# Interface mutations in a minibinder against a sigma-70 region 2 protein

The target is an RNA polymerase sigma-70 region 2 domain-containing protein from Paenibacillus.

Target sequence: MESRRLLRIEIWVFGTPLSLITLFYSFIFRKDRENMPDPLSRTSASTAGFAEYIEKYSGNIYTLSRLLLGQGAEAEEAAVKSFTELYEPYLRTGCDAQSFSLQCYRECIRHCSLIVQGRKSRIPACLSWEDQLVHALRYGLRLSLTDIGLILRKSLPELKAQIRQMREQLAAHEAAMPTASLSVG

Starting binder sequence: SVKEEFLKKSVEGYIEALEAGDYKKAIVLGKYYFLYIYDVPRDKEVAIQELRDVGANDVADLLKKM

Backbone model:
Amino acid sequence: MESRRLLRIEIWVFGTPLSLITLFYSFIFRKDRENMPDPLSRTSASTAGFAEYIEKYSGNIYTLSRLLLGQGAEAEEAAVKSFTELYEPYLRTGCDAQSFSLQCYRECIRHCSLIVQGRKSRIPACLSWEDQLVHALRYGLRLSLTDIGLILRKSLPELKAQIRQMREQLAAHEAAMPTASLSVG
Amino acid sequence: SVKEEFLKKSVEGYIEALEAGDYKKAIVLGKYYFLYIYDVPRDKEVAIQELRDVGANDVADLLKKM
């Protein structure tokens, strides 16, 4: 039986009605996959499946960590930790590719955010951290607005407005940059 | 090829380390999987030593052959 049945004890202790028990099970087990019942089979399939997901998504996750943290040891560690923290949840759910990739991006962003929060501010950024996230996901990784909204838990109208404001801010910054970045001709 | 075997053993070792709760070893194995699959420059002797330091000697031996 699935590990979700351990929550039966909590339900019985609470004395909830049967209809609420059914609804509670829907919430608890909705994300659960019932097509992976055998621990021995799960371990073998999970190993190959997880390795396949690493191969498929590692490039984007490493690119994201470098865009957010800069190239170096911190970006490498954040990328690896993103997959490391997903291993146990993956074994539990056996999630499909879209769900796994969504969780990877979120874990990567979480690790990067913690690292940046631990730093003293070094250089005033043109973009806020939240804008840097959208910029990296949209322009660095070329993700769809739908995917970015799922990753950042933002609605499509919020994202579109944010991107418009970012484009205006970046255009103003770029106009100031040409005099600073050009060599004497 | 030796590089293909290195990458395979790195991922296999990474997952084995995760199952054992050896997160230090897992991080090192995952790091060198990323660096070598994406051809990121690195000091080979430092990489070999880091792998040996965490007990990934089979992976380190493969890297030495590359």
């Amino acid at each position: 039986m699935e590990s979700r049945r351990l929550l039966r004890i909590e339900i019985w202790v609470f004395g909830t009605p049967l209809s609420l028990i059914t609804l509670f099970y829907s919430f608890i087990f909705r994300k659960d996959r019932e097509n992976m019942p055998d621990p021995l089979s799960r371990t073998s399939a999970s190993t190959a499946g997880f390795a396949e997901y690493i191969e498929k998504y590692s490039g984007n996750i490493y690119t994201l960590s470098r865009l957010l943290l800069g190239q170096g040891a911190e970006a490498e560690e954040a990328a690896v930790k993103s997959f490391t923290e997903l291993y146990e949840p993956y074994l539990r759910t056996g999630c499909d590719a879209q769900s796994f990739s969504l969780q990877c991006y979120r874990e990567c962003i979480r690790h990067c955010s913690l690292i940046v929060q631990g730093r003293k501010s070094r250089i005033p950024a043109c973009l806020s951290w939240e804008d840097q996230l959208v910029h990296a996901l949209r322009y660095g990784l070329r993700l769809s607005l739908t995917d970015i909204g799922l990753i950042l838990r933002k609605s499509l109208p919020e994202l579109k407005a944010q991107i418009r404001q970012m484009r205006e801010q970046l255009a103003a910054h770029e106009a100031a940059m040409p005099t600073a970045s050009l060599s004497v001709g | 090829s030796v590089k293909e075997e290195f990458l395979k053993k790195s991922v296999e070792g990474y997952i084995e380390a995760l199952e054992a709760g050896d997160y230090k070893k897992a991080i090192v194995l995952g790091k060198y999987y990323f660096l070598y699959i994406y051809d990121v420059p690195r000091d080979k002797e430092v990489a070999i030593q880091e792998l040996r330091d965490v007990g990934a000697n089979d992976v380190a031996d493969l890297l030495k052959k590359m």

All structures and effects on binding described here are computed predictions, not laboratory measurements.

## 1. Tyrosine 14 to histidine, glutamate 19 to methionine

The binder carrying tyrosine 14 to histidine and glutamate 19 to methionine is predicted to underperform the starting design. In the binder's first helix, Tyr14 originally rests against target Ile54 and hydrogen-bonds to Thr84, while Glu19 hydrogen-bonds to target Tyr87. The variant has no reliable placement, so loss of these bonds is only a plausible cause. The start remains the working design.

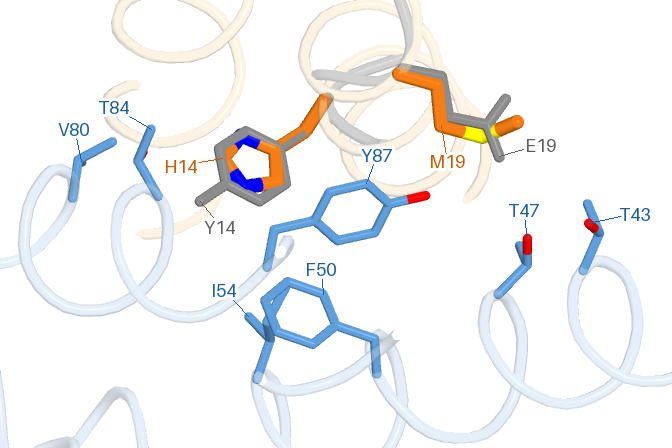
Tyrosine 14 to histidine and glutamate 19 to methionine on the earlier pose, with old side chains gray, new ones orange, and target residues including Ile54, Thr84 and Tyr87 blue. Throughout, dashed lines are the polar contacts of just the one model drawn; the text counts only contacts that most of the models share.

## 2. Lysine 31 to threonine, valine 40 to leucine

Changing lysine 31 to threonine and valine 40 to leucine seems to hurt predicted binding. Binder Lys31 only grazes target Glu76 and Val80, whereas the loop residue Val40 sits against target Tyr62. The variant's position is uncertain, and neither mutation can be blamed alone.

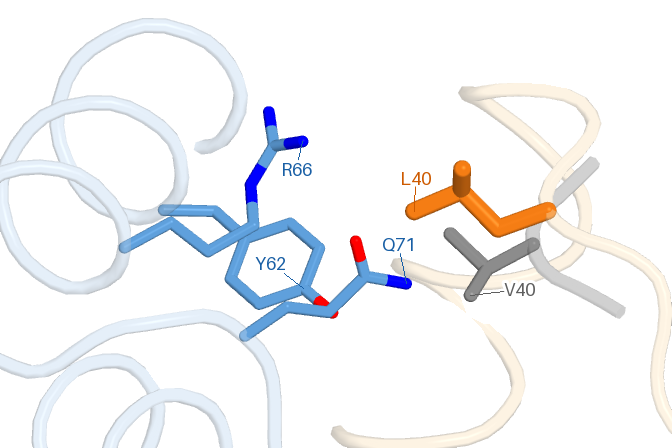
Valine 40 to leucine near target Tyr62, Arg66 and Gln71.

## 3. Tyrosine 33 to glutamate

Predicted affinity after mutating tyrosine 33 to glutamate stands far below that of the working design. Tyr33, in the binder's second helix, covers target Ile54. No dependable pose emerges for the variant, but a carboxylate is probably a poor substitute for a ring against this nonpolar side chain.

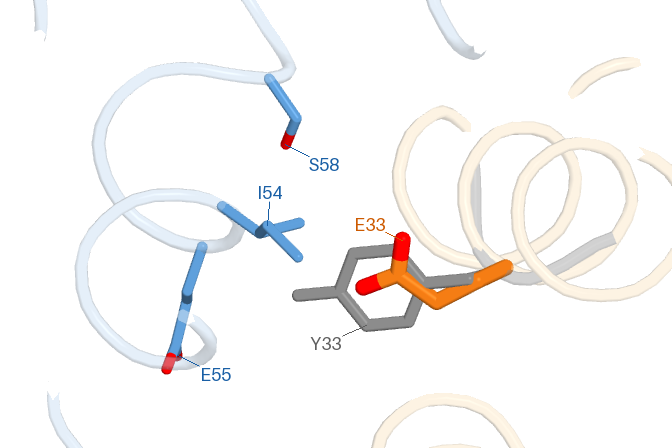
Tyrosine 33 to glutamate on the earlier pose, beside target Ile54, Glu55 and Ser58.

## 4. Tyrosine 14 to alanine, tyrosine 38 to asparagine

Introducing tyrosine 14 to alanine and tyrosine 38 to asparagine is expected to lower binding. Binder Tyr38 lies over target Ser58 and Gly59 and hydrogen-bonds to both, while Tyr14 links target Ile54 and Thr84. The shorter replacements likely cannot span these distances, although the variant's own contacts are unresolved.

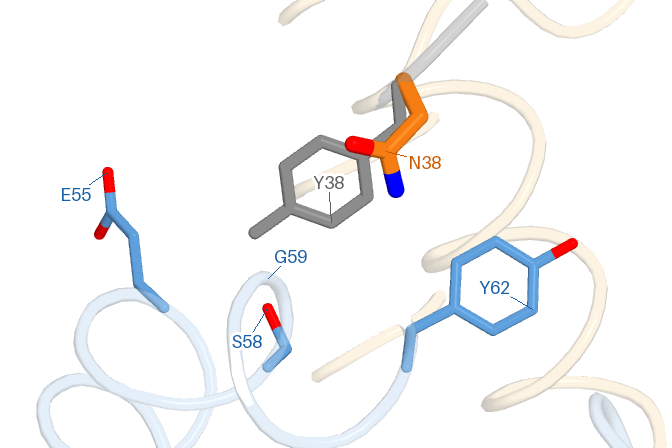
Tyrosine 38 to asparagine on the earlier pose, beside target Ser58, Gly59 and Tyr62.

## 5. Leucine 18 to aspartate

The leucine 18 to aspartate variant's modelled grip is far looser than the working design's. Leu18, in the binder's first helix, nestles against target Thr84 and Tyr87. The variant cannot be placed with confidence; aspartate presumably trades hydrophobic packing for a charge that is costly to shield from water.

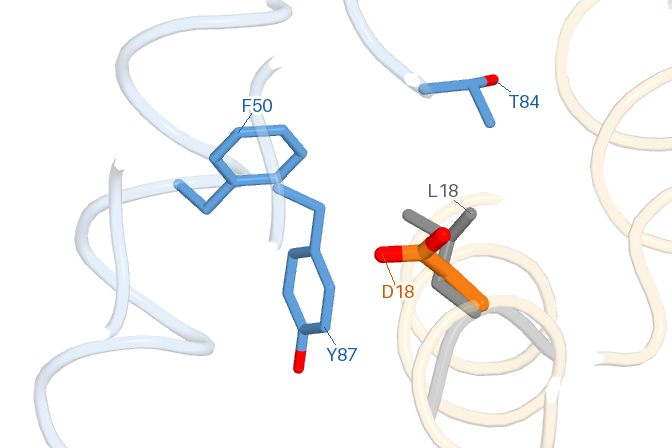
Leucine 18 to aspartate on the earlier pose, beside target Phe50, Thr84 and Tyr87.

## 6. Glutamate 19 to aspartate, phenylalanine 34 to leucine

Together, glutamate 19 to aspartate and phenylalanine 34 to leucine greatly strengthen the predicted interaction. Binder Asp19 preserves the hydrogen bond and packing with target Tyr87. In the second helix, Phe34 meets target Ser58, Ala79, Val80 and Phe83, whereas Leu34 meets Ser58 and Tyr62. Binder Tyr38 also gains contact with target Tyr62. The smaller leucine may let the helix seat better, though its effect is not isolated. Both mutations enter the working design.

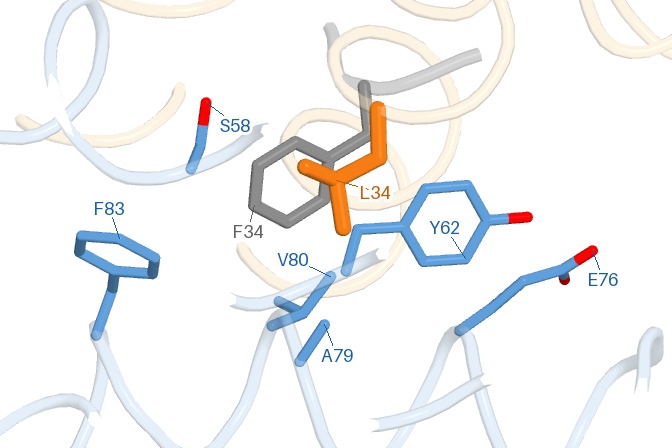
Phenylalanine 34 to leucine among target Ser58, Tyr62, Ala79, Val80 and Phe83.

## 7. Isoleucine 27 to serine

The binder carrying isoleucine 27 to serine outperforms the working design in predicted binding. Ile27, in the binder's second helix, leans on target Val80, which serine only brushes. The reduced contact does not explain the gain. Ser27 is carried forward.

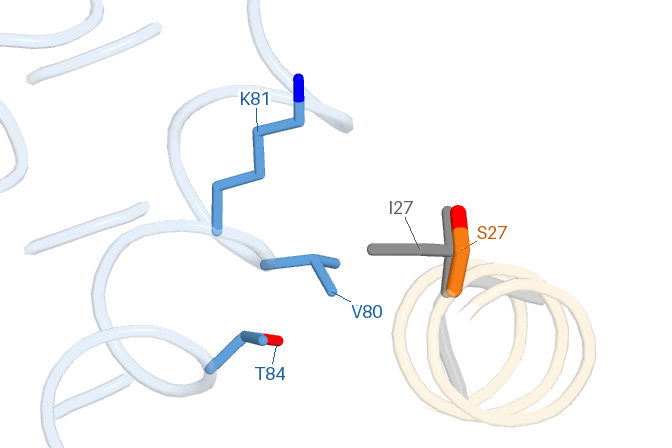
Isoleucine 27 to serine near target Val80, Lys81 and Thr84.

## 8. Isoleucine 15 to glutamate, lysine 31 to arginine

Changing isoleucine 15 to glutamate and lysine 31 to arginine seems to hurt computed binding severely. Binder Ile15 occupies a largely nonpolar patch of target Thr47, Phe50, Ala51 and Tyr87, and Lys31 now rests on target Glu76. Charge in that patch is a likelier cause than the conservative arginine substitution, but the two are not separated and the new pose is unreliable.

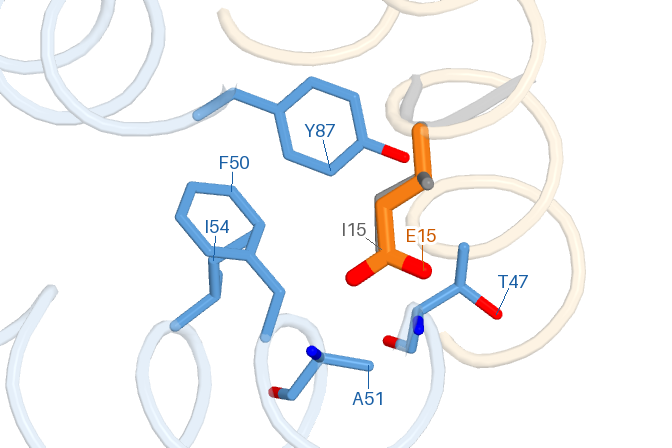
Isoleucine 15 to glutamate on the earlier pose, among target Thr47, Phe50, Ala51 and Tyr87.

## 9. Tyrosine 33 to glutamine, leucine 34 to tyrosine

Computed affinity after tyrosine 33 to glutamine and leucine 34 to tyrosine falls far below that of the working design. Binder Gln33 gives up the contact with target Ile54, while Tyr34 reaches target Ser58, Ala79, Val80 and Phe83 as well as Tyr62. The binder shifts, and its Leu18 and Tyr23 leave target Thr84. Extra packing at one position apparently fails to offset losses elsewhere.

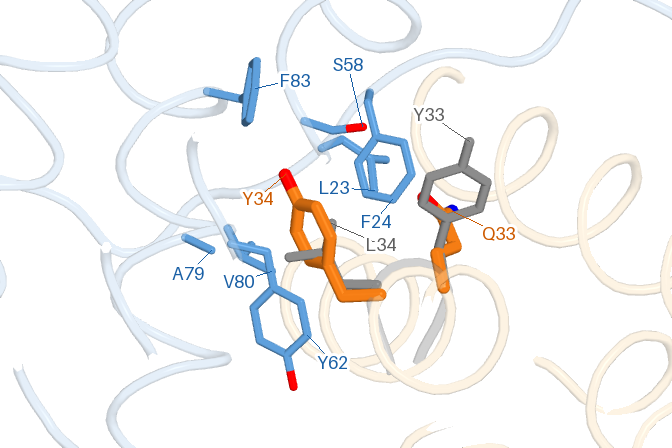
Tyrosine 33 to glutamine and leucine 34 to tyrosine near target Ser58, Tyr62 and Phe83, with the old binder on the new pose.

## 10. Isoleucine 37 to lysine, arginine 42 to tyrosine

Introducing isoleucine 37 to lysine and arginine 42 to tyrosine is predicted to raise binding. Binder Ile37 has no stable partner on the target, but the longer Lys37 hydrogen-bonds to the backbone of target Glu55. In the binder's loop, Tyr42 forfeits arginine's salt bridge to target Glu76 and forms no lasting contact. The new bond may outweigh that loss, but either mutation could be responsible. Both join the working design.

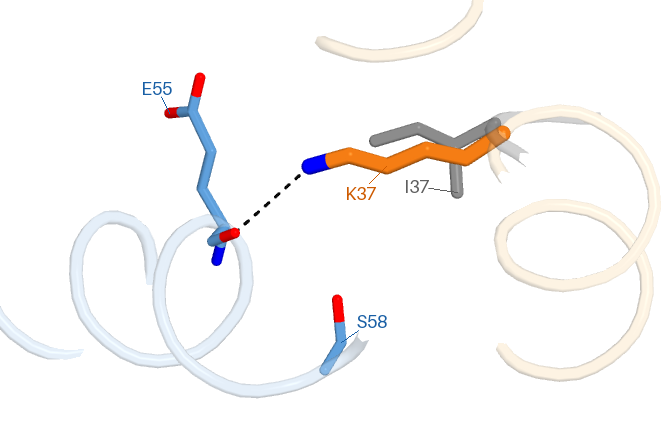
Isoleucine 37 to lysine beside target Glu55 and Ser58.

## 11. Lysine 37 to asparagine

The lysine 37 to asparagine variant's predicted grip is about as tight as before. The bond to target Glu55 disappears, while binder Leu34 and Val40 pick up target Val80 and Gln71, respectively. Either these contacts compensate or the bond contributes little. The working design keeps Lys37.

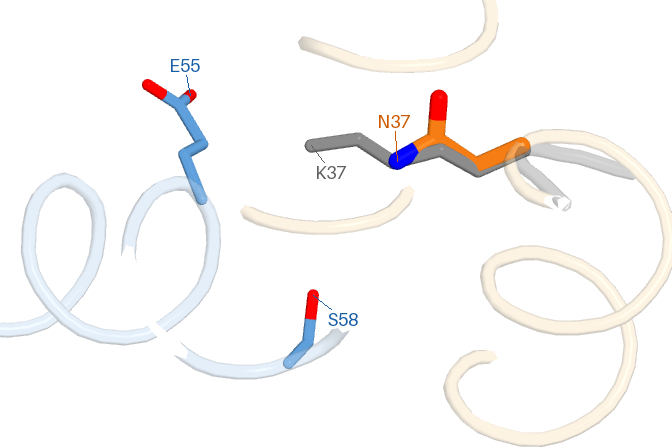
Lysine 37 to asparagine beside target Glu55 and Ser58.

## 12. Aspartate 19 to methionine, leucine 34 to tyrosine

Together, aspartate 19 to methionine and leucine 34 to tyrosine greatly weaken the modelled interaction. Binder Met19 still touches target Tyr87 but loses the hydrogen bond. Tyr34 adds packing and a bond to the backbone of target Ser58, yet binder Lys31, Lys37 and Tyr38 lose contacts with target Glu76, Glu55 and Ser58, respectively. The larger ring may displace its neighbors.

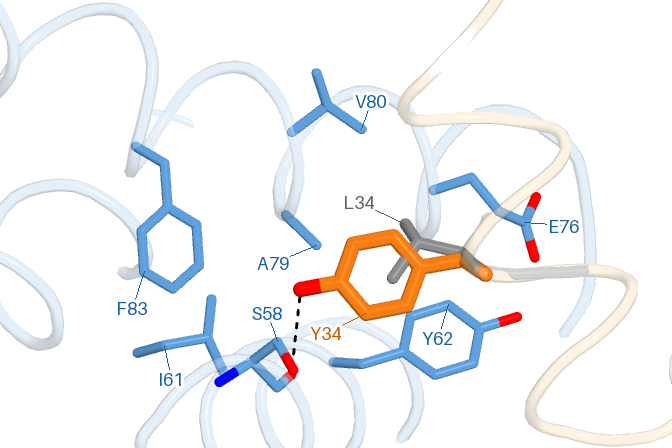
Leucine 34 to tyrosine near target Ser58, Tyr62 and Val80, with the old binder on the new pose.

## 13. Glycine 30 to threonine, leucine 34 to tyrosine

The binder carrying glycine 30 to threonine and leucine 34 to tyrosine is predicted to underperform the working design by a wide margin. Like glycine, Thr30 hardly reaches the target. Tyr34 here lies against target Gly59, Tyr62 and Arg66, while binder Val11 loses target Ile54 and binder Tyr14 loses target Val80 and Phe83. Added bulk on the second helix may thus unsettle the first.

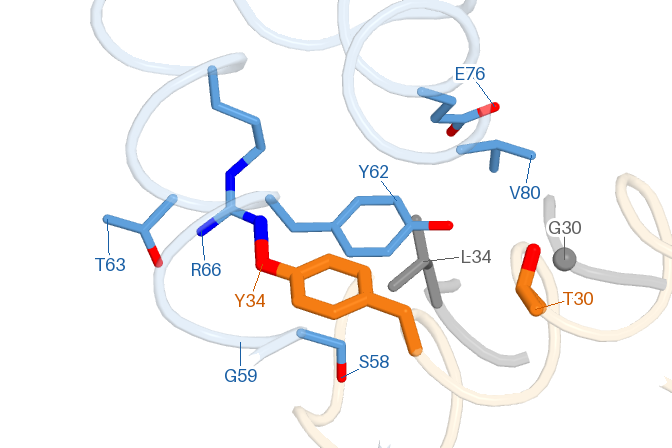
Glycine 30 to threonine and leucine 34 to tyrosine near target Gly59, Tyr62, Arg66 and Val80.

## 14. Leucine 34 to tyrosine, valine 40 to proline

Changing leucine 34 to tyrosine and valine 40 to proline seems to hurt predicted binding. Tyr34 again bonds to the backbone of target Ser58, and Pro40 loses valine's contact with target Tyr62. Binder Tyr14, Lys31 and Lys37 also shed contacts. A new hydrogen bond from binder Tyr33 to target Ser58 and a salt bridge from binder Asp39 to target Arg66 may soften the loss.

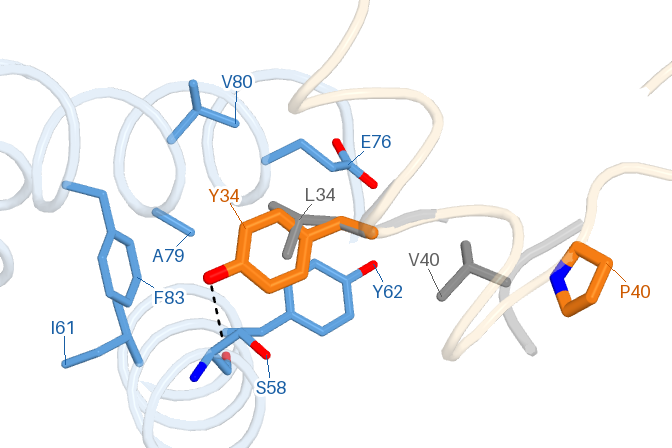
Leucine 34 to tyrosine and valine 40 to proline near target Ser58, Tyr62 and Val80, with the old binder on the new pose.

## 15. Glycine 30 to methionine

Predicted affinity after glycine 30 to methionine stands roughly level with that of the working design. Where glycine only skims target Val80, methionine packs against it and Ile54, and binder Val40 gains target Gln71. However, binder Tyr14 loses its bond to the target's Val80 backbone and its contact with Phe83, so the effects may cancel. Gly30 stays.

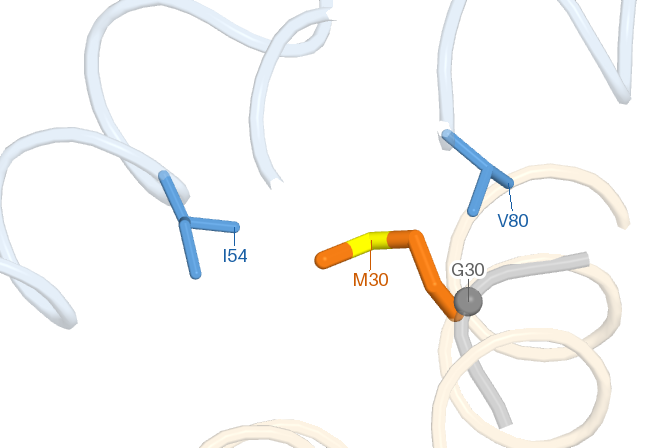
Glycine 30 to methionine beside target Ile54 and Val80.

## 16. Lysine 31 to histidine, leucine 34 to proline

Introducing lysine 31 to histidine and leucine 34 to proline is expected to lower binding sharply. Binder Lys31 and Leu34 contact target Glu76 and Tyr62, respectively, and the variant yields no trustworthy pose. Proline lacks the backbone hydrogen-bond donor a helix needs and may distort the second helix, though histidine could also contribute.

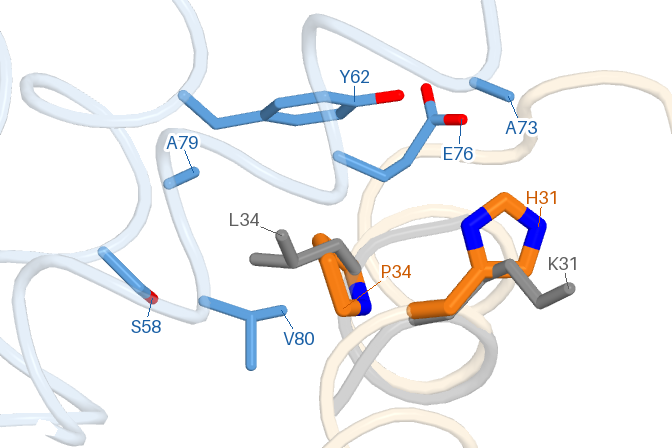
Lysine 31 to histidine and leucine 34 to proline on the earlier pose, near target Tyr62, Glu76 and Val80.

## The final design and what the target favors

The best design is that of trial 10, predicted to bind far better than the start. It carries Asp19, Ser27, Leu34, Lys37 and Tyr42.

Final binder sequence: SVKEEFLKKSVEGYIEALDAGDYKKASVLGKYYLLYKYDVPYDKEVAIQELRDVGANDVADLLKKM

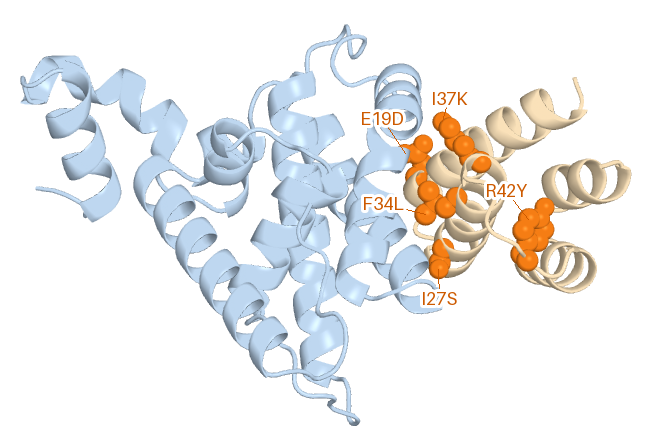
The final complex, with the target pale blue, the binder pale orange and side chains that differ from the start as orange spheres.

On the binder's first helix, the predictions favor nonpolar Val11, Ile15 and Leu18 against the target surface around Ala51, Ile54 and Tyr87. They also favor hydrogen-bonding side chains, with Tyr14 reaching target Thr84 and Asp19 reaching target Tyr87.

On the second helix, they favor aromatic Tyr33 over target Ile54, Tyr38 over target Ser58 and Gly59, and a medium aliphatic Leu34 that joins the loop's Val40 against target Tyr62. Serine is preferred to isoleucine at binder position 27, while position 30 tolerates methionine and position 37 accepts lysine or asparagine.

The predictions disfavor acidic residues at binder positions 18 and 33, and probably 15. Aromatic rings and proline at position 34 also fare poorly, although always alongside another mutation. Throughout, keeping both helices seated appears to matter more than adding contacts at any one position.